# A helical minibinder against a thioredoxin family protein

The starting design is a 67-residue minibinder with two helices joined by a loop. Its target is a thioredoxin family protein from Gammaproteobacteria, on which it has no reliably predicted position. Every structure and outcome here is computed, and none has been confirmed by experiment.

Target sequence: MPIIKHLDQQSFTEALFNPEQQGQIAIIYFSASWCQPCKNMQPIFEQLPLYLDSSAINFGIVDIAQSPTLAPMYGIKSVPSIALFNDSRLVAIVAGEVSLQHAITKIRSALPID

Starting binder: MSLRETLILIAILINAIPYKKEWSKNSKDPEEKRQLAKIIRRLMRELAEAMRLYARKAAGGDDDDDN

Each variant is compared with the parent sequence, meaning the best design so far. All mutations are in the binder.

## Helix 1 and the surface around target P72

The Y19F variant is predicted to be better able to bind the target, and becomes the parent sequence. On helix 1, F19 rests against target P72, G75, I76 and K77. Losing the hydroxyl may suit the ring to this patch, though the uncertain starting pose prevents a comparison of contacts.

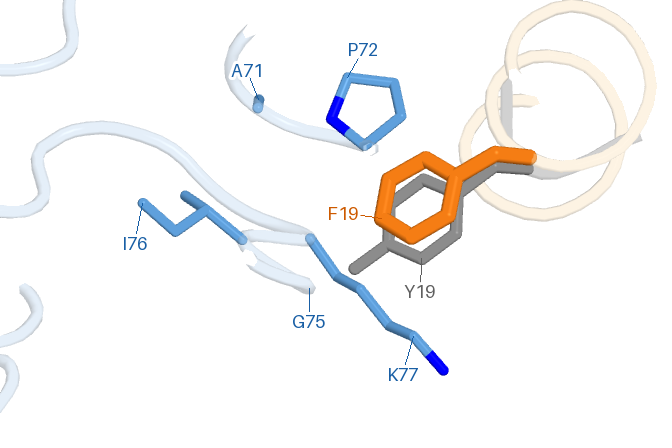
Y19F, with the old side chain gray, the new one orange, and target A71, P72, G75, I76 and K77 blue. The close-ups each come from a single predicted structure, whose polar contacts are dashed; the text follows the consensus of the predictions, so the two can differ.

If I12D is applied, predicted binding rises sharply, and the mutation is carried forward. Isoleucine and aspartate both touch target T69 and M73 from helix 1. A hydrophobic side chain becomes a short, negatively charged one, but the unchanged contacts do not explain the gain.

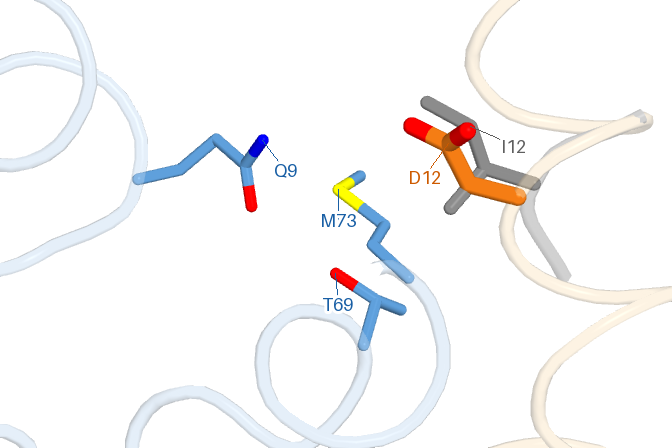
I12D beside target Q9, T69 and M73.

## The two helices, from target W34 to K77

For Q35M, the model gives impaired binding. Both side chains lie against target W34 from helix 2, and the variant adds a hydrogen bond from binder E32 to that tryptophan. Glutamine's polar amide may offer something that methionine, despite its similar length, cannot.

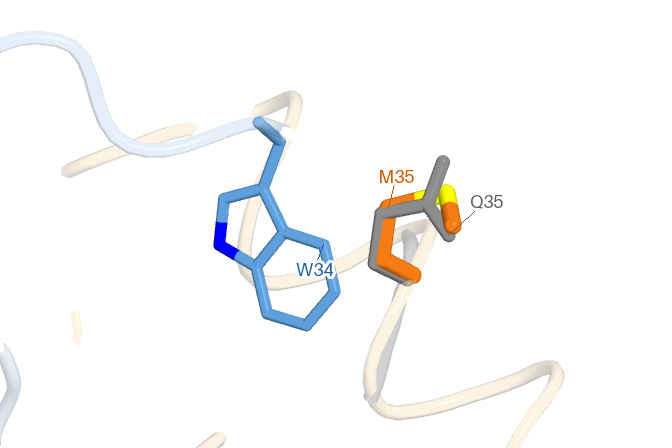
Q35M beside target W34.

The A16F complex is predicted to hold together far less tightly than that of the parent sequence. Binder A16 sits against target T69 and P72, whereas the variant has no dependable pose. Helix 1 probably approaches too closely here to admit a phenyl ring.

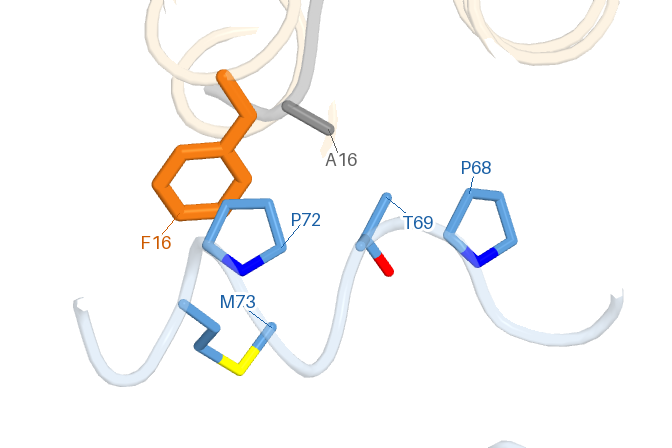
A16F with target P68, T69, P72 and M73.

The T6V variant shows essentially unchanged binding in the model. Neither residue keeps a contact with the target, so exchanging a hydroxyl for a methyl this early in helix 1 seems to matter little.

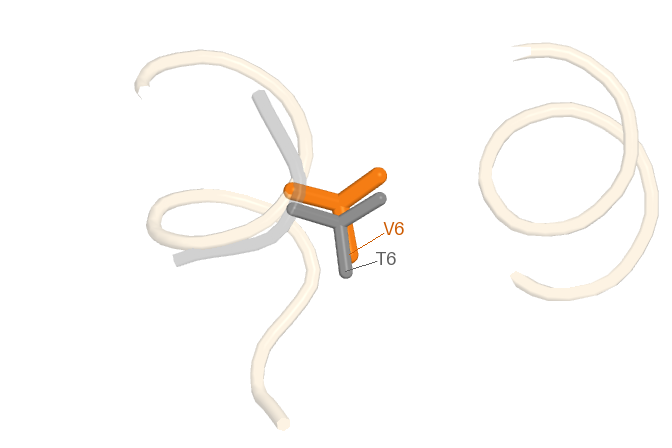
T6V, with no target residue near enough to draw.

R42Q is expected to leave the binder less able to bind. From helix 2, R42 hydrogen-bonds to the backbone of target A65 and leans on target P68. Glutamine keeps neither contact, probably because it lacks arginine's reach. A new hydrogen bond between binder E32 and target W34 does not make up the loss.

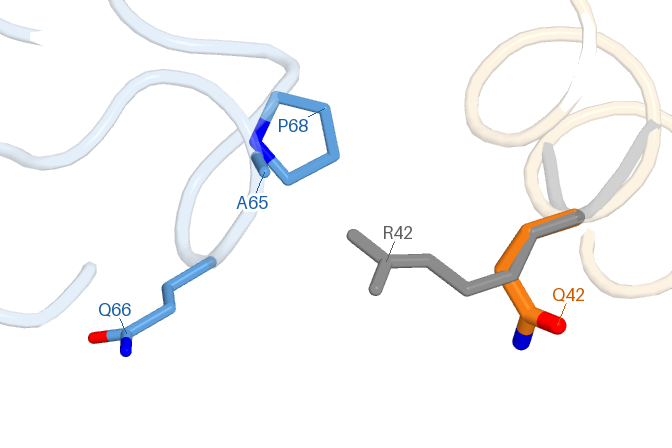
R42Q near target A65, Q66 and P68.

With Q35G, predicted binding drops steeply. Glutamine touches target W34, but with glycine the binder can no longer be placed reliably. Glycine removes the side chain and also tends to loosen helices; either could explain why it fares worse than methionine.

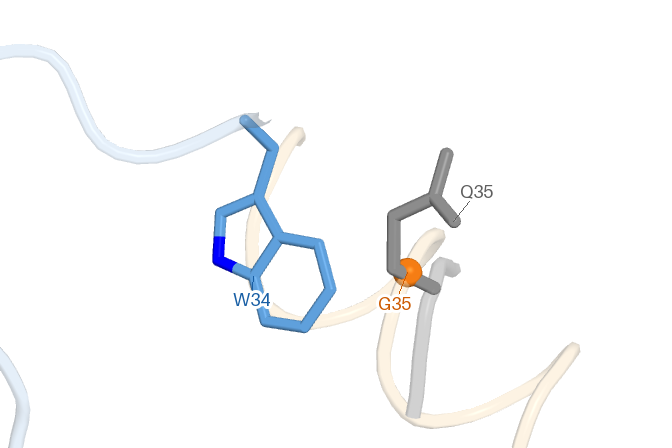
Q35G next to target W34.

Model output for F19H indicates roughly unaltered binding, and F19 stays. Histidine retains the contacts with target P72 and K77, but trades packing against target G75 and I76 for a hydrogen bond to the I76 backbone. That bond may compensate for the smaller, more polar ring.

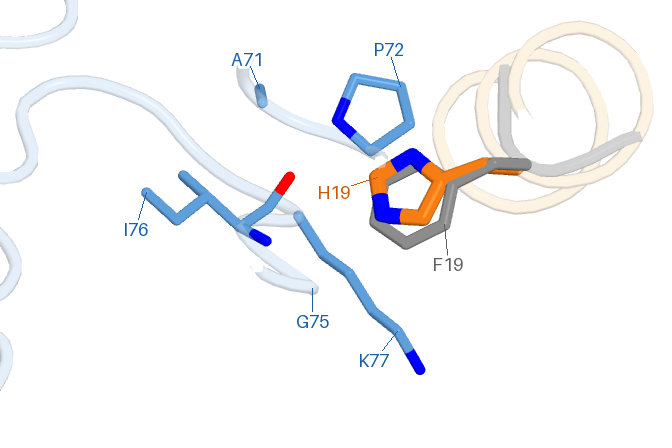
F19H among target A71, P72, G75, I76 and K77.

## The connecting loop and the start of helix 2

The E32R variant is predicted to bind far less tightly than the parent sequence. Binder E32, early in helix 2, lies against target W34; with arginine, the pose becomes uncertain. The mutation reverses the charge and lengthens the side chain, and either change could be responsible.

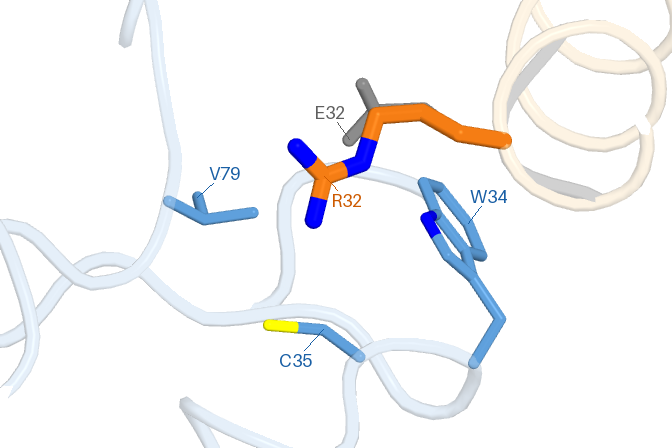
E32R laid onto the parent sequence's pose, with target W34, C35 and V79.

The D29Y variant shows reduced predicted binding. In the binder's loop, D29 only grazes target W34, and tyrosine makes no lasting contact. So small a change in contacts explains little, although aspartate often stabilizes the start of a helix and might do so here.

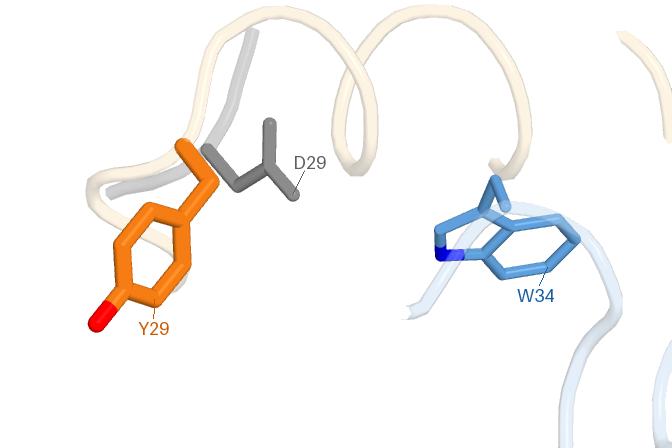
D29Y near target W34.

## Around target P68 and P72, and along the helices

The N15Y variant is expected to be about as able to bind as the parent sequence, and is not kept. On helix 1, N15 brushes target P72 and M73, while tyrosine settles against P72. Fuller contact alone apparently does not guarantee a gain.

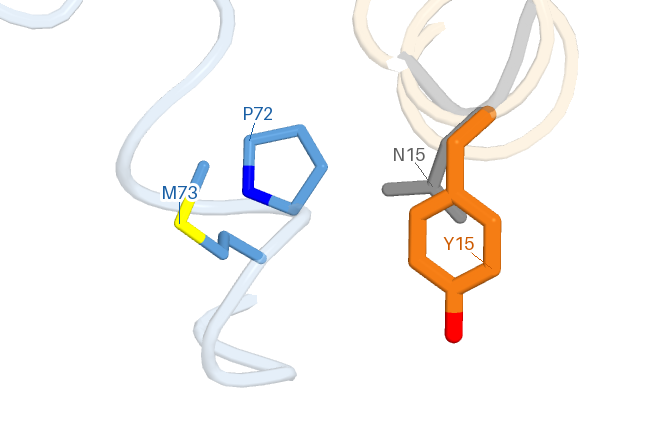
N15Y beside target P72 and M73.

If K20Y is applied, computed binding goes up, and this variant becomes the parent sequence. Both residues meet target P68 and P72 from helix 1, and tyrosine adds a hydrogen bond to the P68 backbone. Elsewhere, binder F19 reaches target A71, and binder E32 hydrogen-bonds to target W34. Binder A16, E31 and I39 lose contact with target T69, W34 and P68, respectively. With so much shifting, the gain cannot be assigned to one interaction.

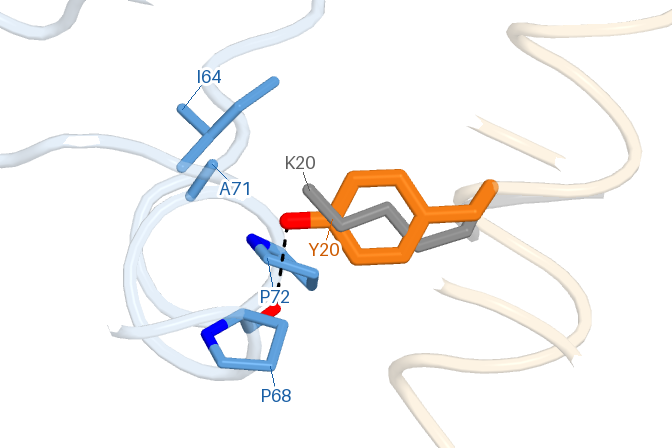
K20Y with target I64, P68, A71 and P72.

For A37K, the model reports much the same binding. Neither residue at this helix 2 position holds on to the target, which probably leaves room for the added length and charge. Binder A16 regains its contact with target T69, without evident benefit.

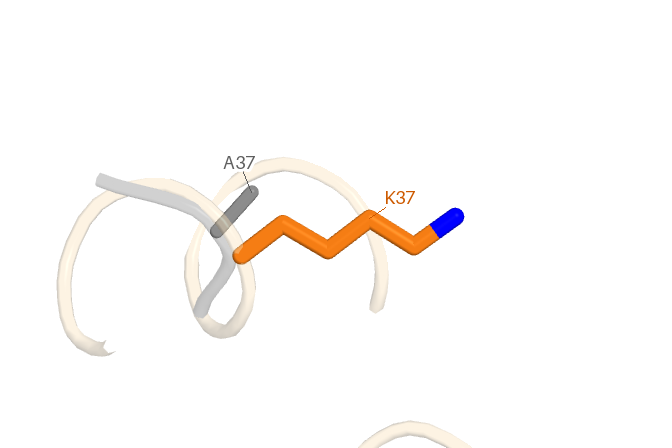
A37K, with no target residue close enough to show.

The E5Q complex is predicted to be about as tight as that of the parent sequence. Position 5, early in helix 1, makes no persistent target contact with or without its charge. Binder A16 picks up target T69, while binder E32 loses its hydrogen bond to target W34, suggesting that this bond is dispensable.

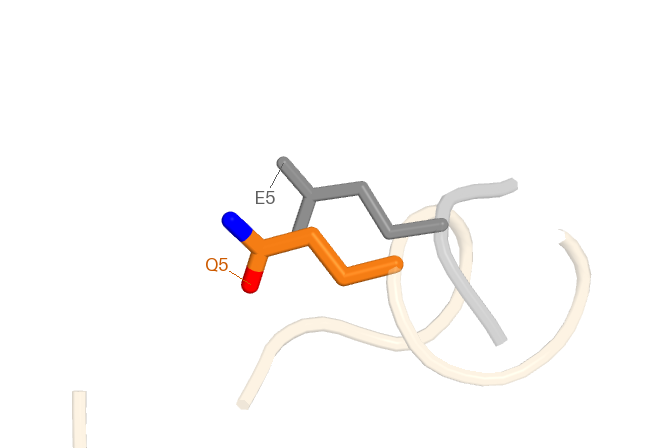
E5Q, too far from the target for any of its residues to appear.

The A16M variant shows weaker binding in the model. Methionine keeps alanine's contact with target P72 and adds target T69, while the hydrogen bond from binder E32 to target W34 disappears. Together with A16F, this suggests a tight space that accepts a flexible chain poorly and a rigid ring still less well.

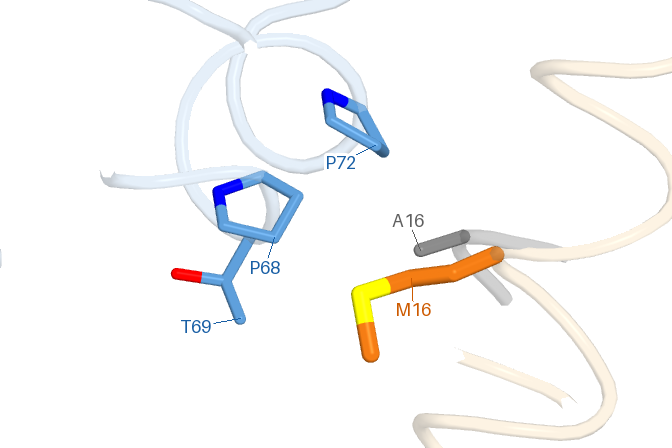
A16M against target P68, T69 and P72.

Y20E is predicted to leave the binder about equally able to bind, so Y20 stays. Glutamate touches target P72 but loses both interactions with target P68. The contacts that binder A16, E31 and I39 gave up with K20Y return, and binder F19 leaves target A71. Tyrosine's ring and hydrogen bond therefore look optional; the earlier gain may owe something to removing lysine.

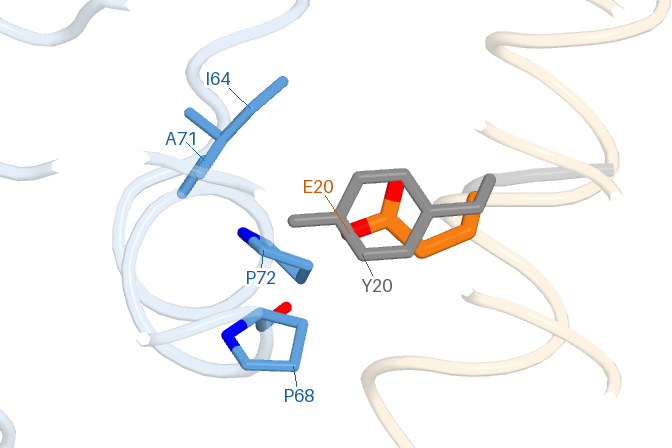
Y20E with target I64, P68, A71 and P72.

## The target loops at I64 and V79, and the middle of helix 2

When W23I is applied, predicted binding falls sharply. Late in helix 1, W23 spans target I64, K77, S78 and V79, whereas isoleucine scarcely reaches K77. Binder A16 recovers target T69, but a short, branched side chain apparently cannot replace the broad indole that bridges two stretches of target loop.

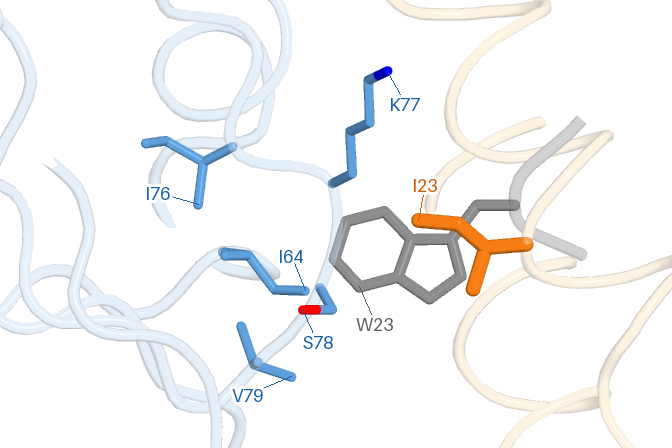
W23I among target I64, I76, K77, S78 and V79.

The computed result for E46D is nearly unaltered binding. Neither acid maintains a target contact from this part of helix 2, so shortening the side chain while keeping its charge probably disturbs little.

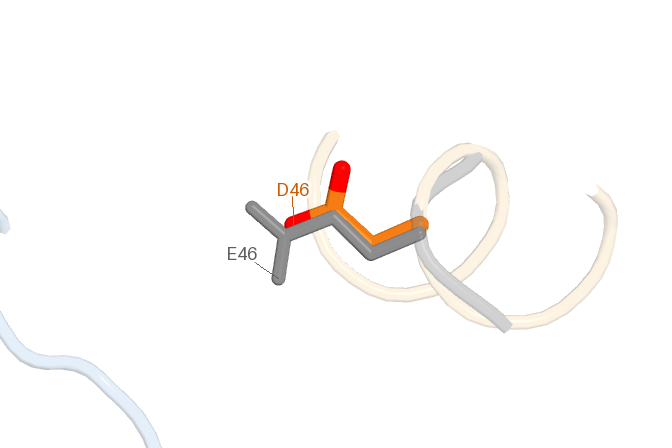
E46D, with no target residue within drawing range.

The I39K variant is predicted to bind far less tightly than the parent sequence. On helix 2, I39 rests on target A65; lysine instead meets target W34 and hydrogen-bonds to the backbone of target I64. Binder R42 loses its hold on target A65 and P68, and binder E32 its hydrogen bond to target W34. A long, charged residue at this nonpolar contact seems to unsettle its neighbours.

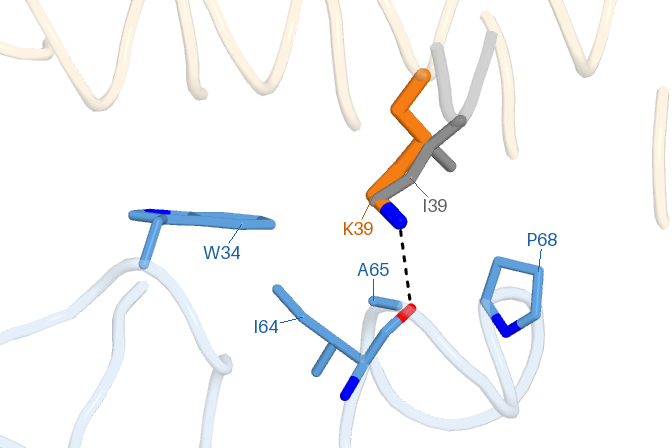
I39K with target W34, I64, A65 and P68.

## The whole interface

The best design is I12D+Y19F+K20Y. It is predicted to bind far better than the starting design, with a confidently modelled interface.

Final binder: MSLRETLILIADLINAIPFYKEWSKNSKDPEEKRQLAKIIRRLMRELAEAMRLYARKAAGGDDDDDN

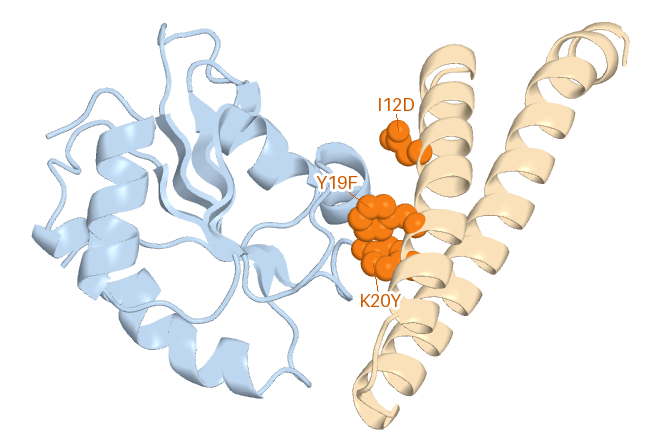
The final complex, with the target pale blue, the binder pale orange and the side chains that differ from the start as orange spheres.

On binder helix 1, the predictions favor a small residue followed by rings: alanine at 16 against target P72, phenylalanine or histidine at 19 between target P72 and K77, and tryptophan at 23 across target I64 and K77 to V79. At binder position 20, tyrosine does better than lysine, and glutamate serves about as well as tyrosine. Aspartate is strongly preferred to isoleucine at 12, although it is not among the final interface's steady contacts.

On helix 2, they favor polar E32 and Q35 against target W34, hydrophobic I39 on target A65, and the long R42 reaching the A65 backbone. Binder L43 also touches target P68, but is untested.

The changes to avoid in the binder, by these predictions, are bulk at 16, a smaller aliphatic residue at 23, tyrosine at 29, arginine at 32, methionine or glycine at 35, lysine at 39 and glutamine at 42. The mutations tried at 5, 6, 15, 37 and 46 make little predicted difference.